Engineer: The target is a HutD family protein from Rubrivivax.

Target sequence: MITVHATDVAPRPWANGGGRTRELVAGPRGGHWRWRLSLAELEADGPFSSLPGVWRWLALVEGDAVELEFDDRVLALRPGDPPLAFDGALPPRCRLHGGRARALNLMLRDLDGSLALERGTAPLQALYEPATRTLFWDLDDTPAAQAGIWVGIEPGELRWR

Starting binder: MKYEVEKLKIFRDEKGAMVLAKVGNLYIQAFNDEDGNLVAEIFDIKKSYSKPIAEITLPIDVSEVDEEVIKEILEEYEKQ

Analyst: All structures and binding outcomes here are computed predictions, and none has been measured.

Engineer: The first candidate changes binder Ile10 to Phe. Ile10 sits in the first strand, making a backbone-to-backbone hydrogen bond with target Arg159. True or false: this boosts predicted affinity.

Analyst: False; predicted affinity falls sharply, and the binder has no reliable placement. Phe could make the same backbone bond, so the cause may be the loss of isoleucine's beta-branched shape, which suits strands.

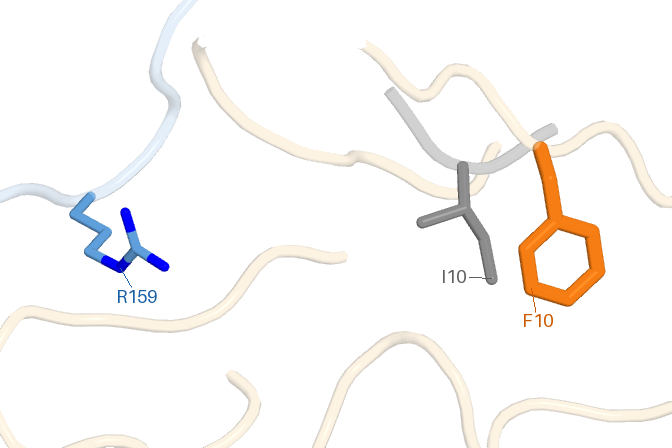
Binder Ile10 to Phe near target Arg159, with the old side chain gray, the new one orange and target residues blue. Each close-up shows one of several predicted models, with close polar atoms joined by dashes; the discussion ignores those that don't recur across predictions.

Engineer: Next come binder Leu8 to Tyr and Met18 to Glu. Leu8 pairs backbones with target Arg161, while Met18, in the second strand, rests against target Trp35 and Pro155. Does the binder bind more or less avidly?

Analyst: Far less avidly, the prediction suggests, with no dependable pose. A charge against those nonpolar rings could be costly, but the two mutations' effects can't be separated.

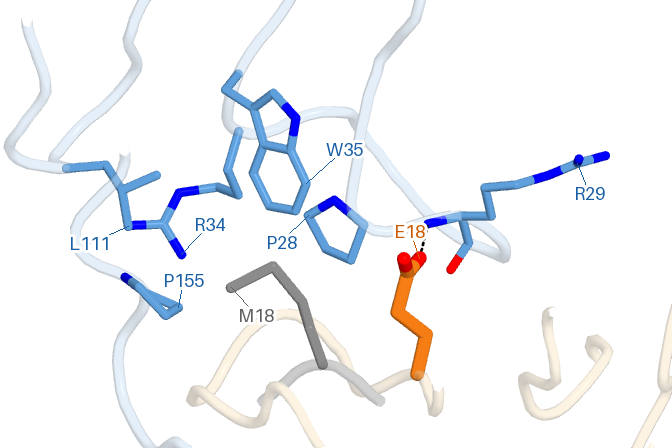
Binder Met18 to Glu, with target Pro28, Trp35 and Pro155.

Engineer: Binder Gln29, in the third strand, hydrogen-bonds to the backbone of target Ala26. Is the Gln29 to Asp candidate stronger or weaker than the best design so far, still the starting one?

Analyst: Weaker, as modelled, and its contacts are uncertain. Asp may be too short to find a useful partner from here.

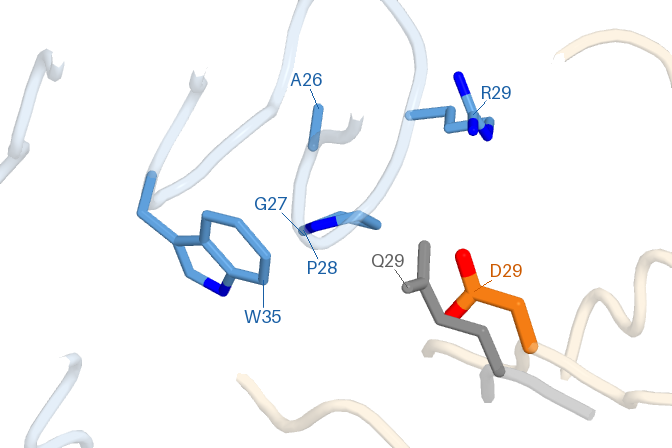
Binder Gln29 to Asp, with target Ala26 and Arg29.

Engineer: Back to binder Ile10 and its backbone bond with target Arg159. Is binding lower or higher after Ile10 to Leu?

Analyst: Predicted binding is lower, with no trustworthy pose. Leu keeps the size and nonpolar character but moves the branch point, which suggests that shape matters here.

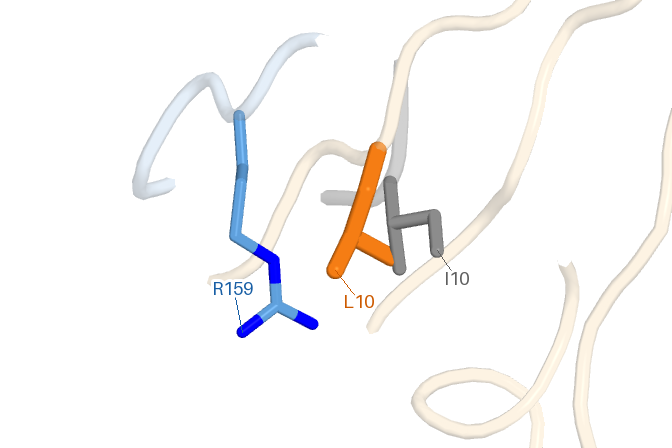
Binder Ile10 to Leu, beside target Arg159.

Engineer: Binder Met18 lies against target Trp35 and Pro155. Does Met18 to Tyr improve binding?

Analyst: No, it makes predicted binding worse and leaves the placement unclear. Flexible methionine may fit among those rings in a way that a rigid aromatic cannot.

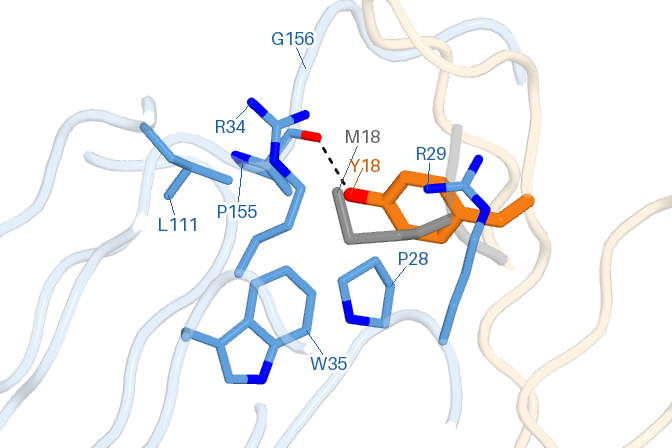
Binder Met18 to Tyr, with target Pro28, Trp35 and Pro155.

Engineer: Binder Lys7, in the first strand, forms salt bridges with target Asp138 and Asp140, also touching Asp138 and bonding to its backbone. True or false: Lys7 to Asp would boost affinity.

Analyst: False; computed affinity goes down. The new Asp sits near target Asp138, so repulsion probably replaces attraction. The binder shifts, losing its backbone bond to target Arg159 and its packing against Leu158 through binder Phe11 and against Trp160 through binder Lys9.

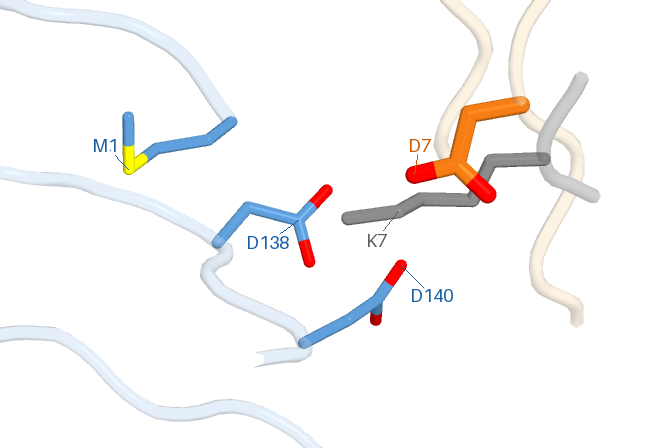
Binder Lys7 to Asp, with target Asp138 and Asp140.

Engineer: Binder Tyr27, in the third strand, touches target Ile2 and Asp138 and hydrogen-bonds to the latter. After Tyr27 to Phe, does it bind more or less avidly?

Analyst: Much less avidly, by prediction, and no clear pose emerges. Only the hydroxyl is removed, so its bond to target Asp138 is probably an important anchor.

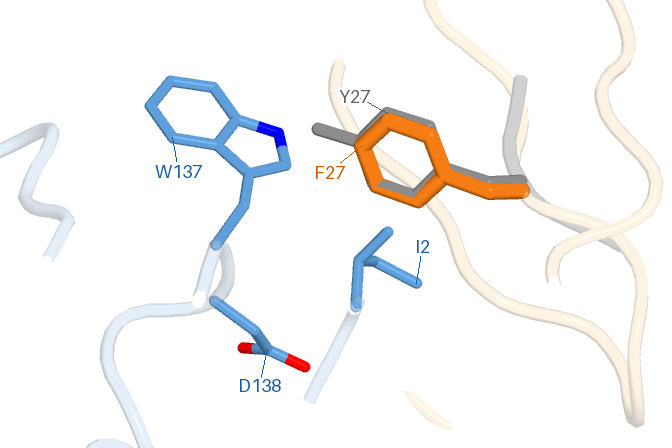
Binder Tyr27 to Phe, with target Ile2, Trp137 and Asp138.

Engineer: Binder Asp13, in the first strand, makes a salt bridge with target Arg34. Is the Asp13 to Asn candidate a stronger or weaker binder?

Analyst: Stronger in the prediction, so Asn13 is carried forward. It trades the salt bridge for hydrogen bonds to the backbones of target Asp110 and Pro155, and leans on that proline. An amide can donate hydrogen bonds where a carboxylate cannot, which may explain the gain. Elsewhere, binder Glu41 gains contacts with target Arg29 and Gly30, and binder Tyr49 bonds to target Trp137.

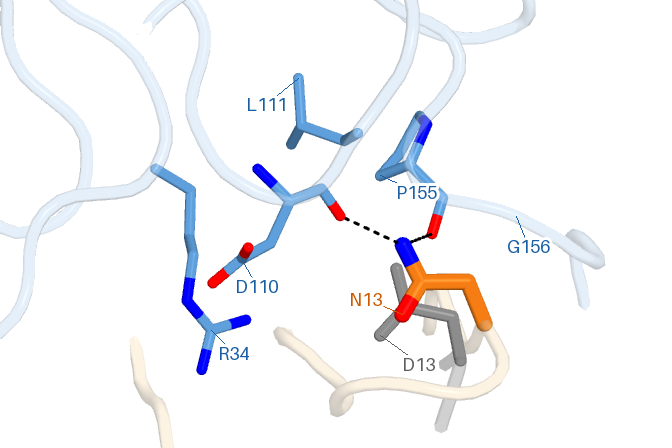
Binder Asp13 to Asn, with target Arg34, Asp110 and Pro155.

Engineer: Now binder Ile10 to Leu together with Lys51 to Arg. Ile10 touches target Arg159 and bonds to its backbone; Lys51, in a loop, only grazes target Arg29. Is binding lower or higher?

Analyst: Far lower, as computed, with no reliable pose to interpret. Leu10 was unfavorable alone and may contribute again, but the share due to Arg51 is unknown. Neither is kept.

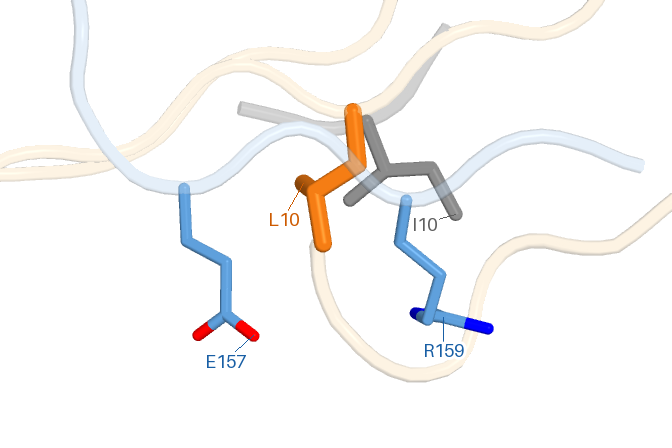
Binder Ile10 to Leu laid onto the earlier design's pose, with target Glu157 and Arg159.

Engineer: Binder Tyr49, in a loop, nestles against target Ile2, Val4, Val25 and Trp137. It hydrogen-bonds to that tryptophan and, through its backbone, to target Arg29. Does Tyr49 to Phe improve binding?

Analyst: Yes, predicted binding improves, and Phe49 stays. It keeps the packing and backbone bond but drops the bond to target Trp137. This largely nonpolar patch may prefer a ring with no hydroxyl to bury. Binder Phe11 also exchanges target Leu158 for Glu154, and bonds to the backbones of target Glu157 and Gly30 disappear.

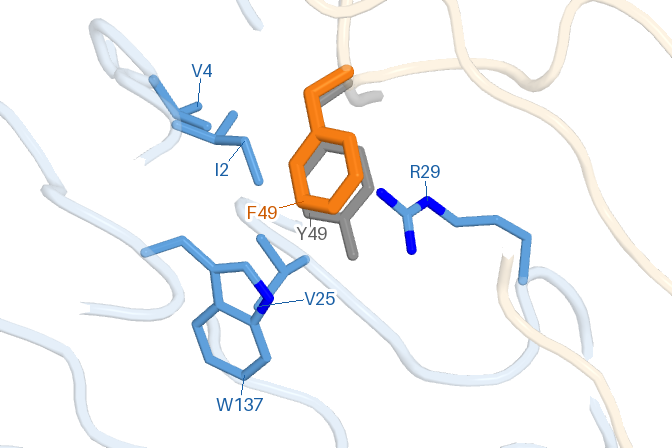
Binder Tyr49 to Phe, with target Ile2, Val4, Val25 and Trp137.

Engineer: Binder Glu41, in the fourth strand, touches target Pro28 and Arg29 and bonds to the arginine's backbone. True or false: Glu41 to Gln would boost affinity.

Analyst: False; modelled affinity drops, so Glu stays. Gln still touches target Arg29 but leaves Pro28 and bonds to the Gly30 backbone instead. The pose moves, and despite some new contacts, binder Asn13 loses its bond to target Asp110. That rearrangement may matter more than the amide itself.

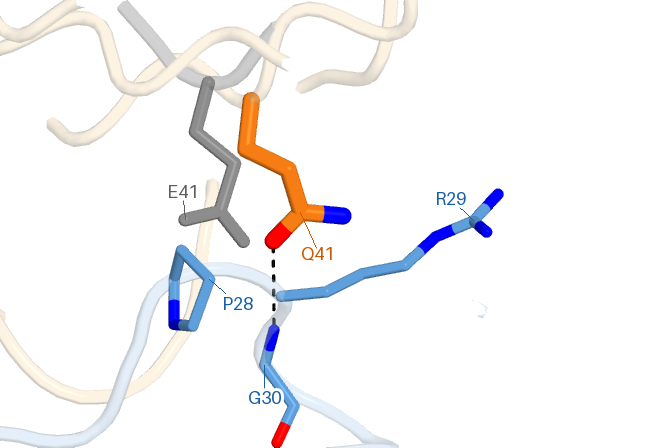
Binder Glu41 to Gln, with target Pro28, Arg29 and Gly30.

Engineer: In the best design so far, binder Ile10 has no consistent target contact. After Ile10 to Phe here, does it bind more or less avidly?

Analyst: Less avidly, the prediction suggests. Phe reaches target Arg159, but the binder shifts, separating its Phe11, Met18 and Leu20 from target Glu154, Gly27 and Trp35 respectively. The contacts gained apparently don't repay those losses.

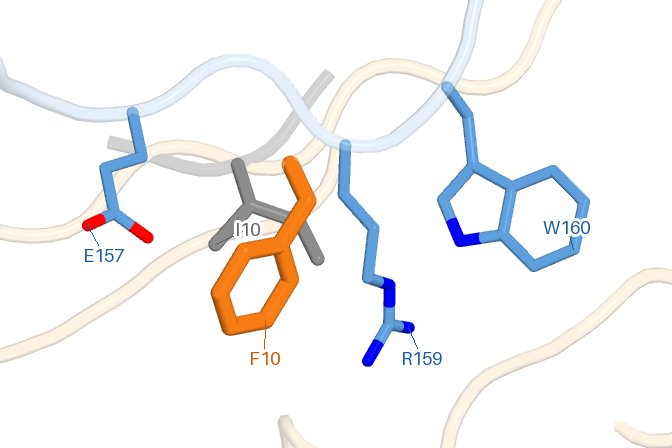
Binder Ile10 to Phe, with target Glu157, Arg159 and Trp160.

Engineer: Next are binder Gly16 to Phe and Phe31 to Tyr. Gly16, in the second strand, has no lasting contact; Phe31, in the third, rests on target Pro28. Is this candidate stronger or weaker?

Analyst: Stronger, as predicted by the modelling, and both are carried forward. Phe16 lies against target Arg34 and Leu111, while Tyr31 stays on target Pro28. Filling the space beside glycine is a plausible benefit, but neither mutation is tested alone.

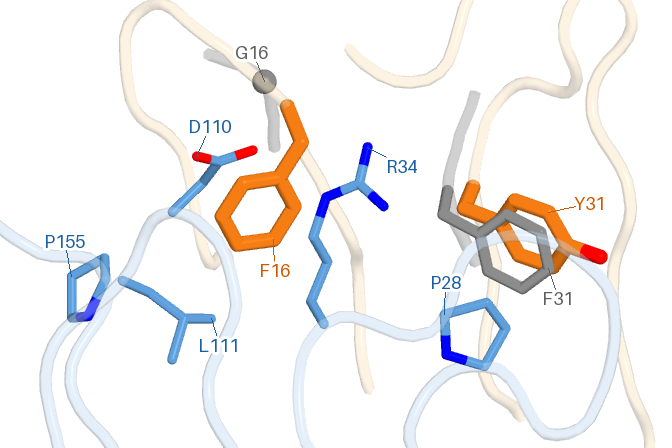
Binder Gly16 to Phe and Phe31 to Tyr, with target Pro28, Arg34 and Leu111.

Engineer: Binder Gln29 still bonds to the backbone of target Ala26. Is binding lower or higher after Gln29 to Glu?

Analyst: Neither; predicted binding is essentially the same, and Gln stays. Glu swaps that bond for a salt bridge with target Arg29, while binder Glu41 loses its contact with target Pro28 and its bond to the Arg29 backbone. The gain and losses may cancel.

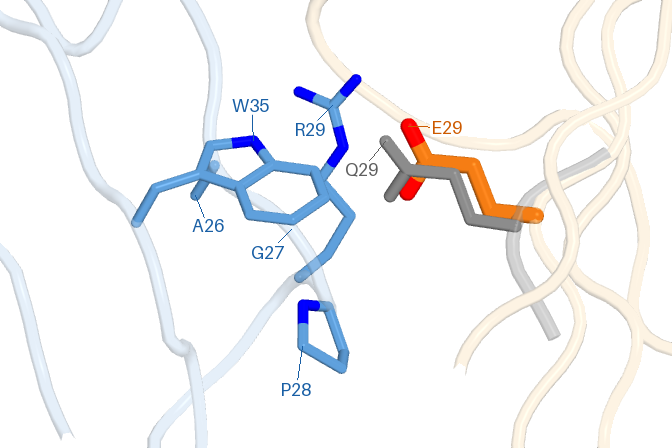
Binder Gln29 to Glu, with target Ala26, Pro28 and Arg29.

Engineer: Binder Phe49 sits against target Ile2, Val4, Val25 and Trp137. Does reverting Phe49 to Tyr improve binding now?

Analyst: No, it makes computed binding worse. The hydrogen bond to target Trp137 returns, while binder Phe11 loses touch with target Ile153. Again, the bond seems not to cover the cost of taking a hydroxyl out of water.

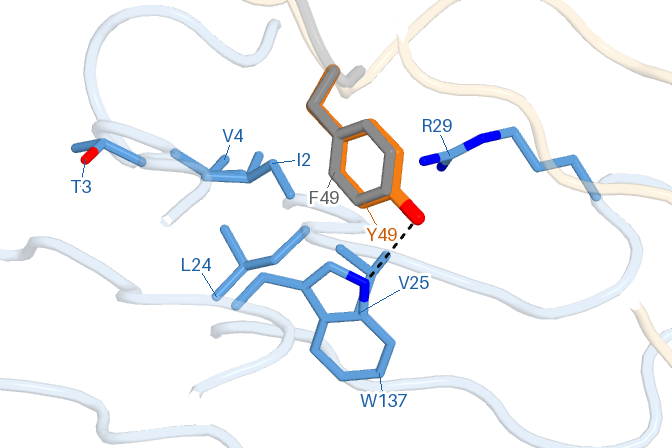
Binder Phe49 to Tyr, with target Ile2, Val4, Val25 and Trp137.

Engineer: Binder Glu41 still touches target Pro28 and Arg29, bonding to the latter's backbone. True or false: with binder Phe16 and Tyr31 present, Glu41 to Gln would boost affinity.

Analyst: True, predicted affinity goes up, and Gln41 is kept. This time it preserves those contacts, and binder Tyr31 gains one with target His32. The intervening pair of mutations may steady the pose, though the contacts don't fully explain the reversal.

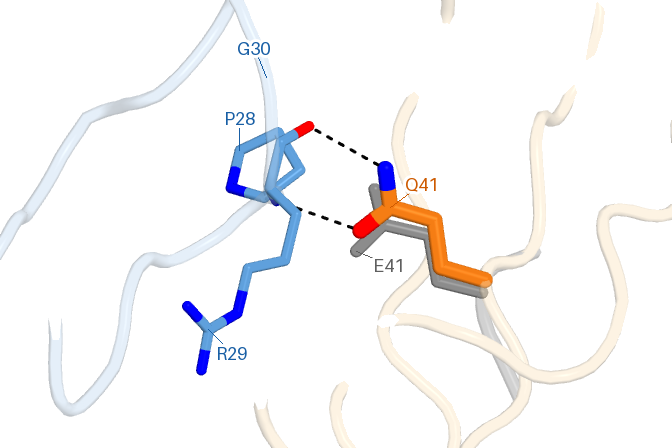
Binder Glu41 to Gln, with target Pro28, Arg29 and Gly30.

Engineer: Binder Phe11, in the first strand, contacts target Pro123 and Pro155. After Phe11 to Leu, does it bind more or less avidly?

Analyst: Apparently neither; modelled binding looks unchanged, so Phe remains. Leu keeps target Pro123 and trades Pro155 for Trp35 and Leu124. This nonpolar surface seems to accept either side chain.

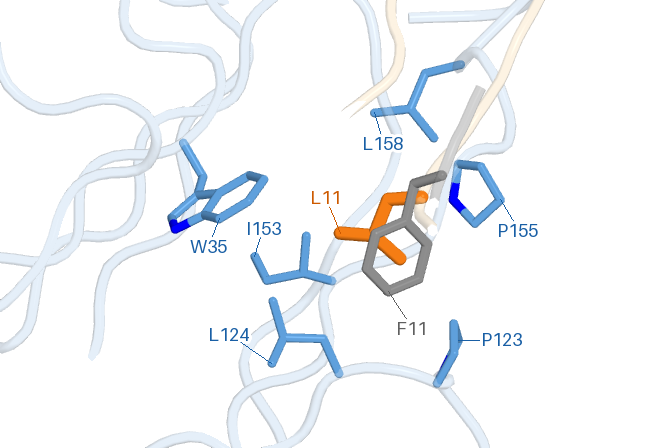
Binder Phe11 to Leu, with target Trp35, Pro123, Leu124 and Pro155.

Engineer: Which design comes out best overall?

Analyst: The one combining Asp13 to Asn, Gly16 to Phe, Phe31 to Tyr, Glu41 to Gln and Tyr49 to Phe. It is predicted to bind far better than the start, with a confidently modelled interface.

Final binder: MKYEVEKLKIFRNEKFAMVLAKVGNLYIQAYNDEDGNLVAQIFDIKKSFSKPIAEITLPIDVSEVDEEVIKEILEEYEKQ

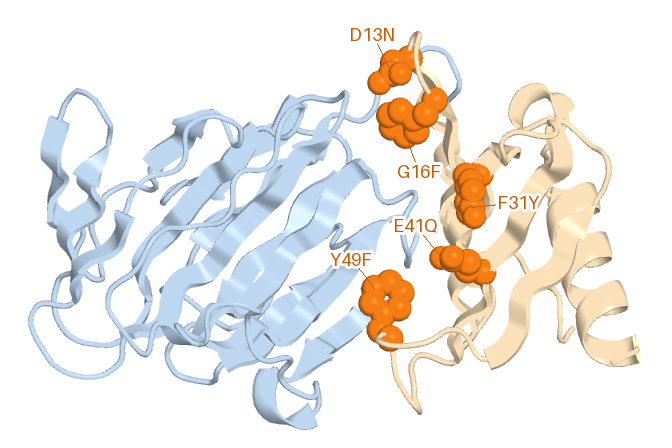
The whole final complex, with the target pale blue, the binder pale orange and side chains that differ from the start as orange spheres.

Engineer: So what does this target want from a binder?

Analyst: At target Asp138 and Asp140, the predictions favor positive charge and hydrogen-bond donors, supplied by binder Lys7, Lys9 and Tyr27. Facing the target's backbone, they favor amides: Asn13 and, once Phe16 and Tyr31 are present, Gln41. Binder position 29 accepts Gln or Glu.

Nonpolar packing carries much of the rest. The predictions favor binder Phe49 against target Ile2, Val4, Val25 and Trp137, flexible Met18 against target Trp35, and Phe or Leu at binder position 11. Binder Phe16 and Tyr31 are supported only as a pair.

On the binder, they argue against Asp at 7 or 29, Phe or Leu in place of Ile10, and Tyr, or possibly Glu, at 18. They also disfavor removing the hydroxyl at 27, where it meets a carboxylate, or adding one at 49, where its surroundings are mostly nonpolar.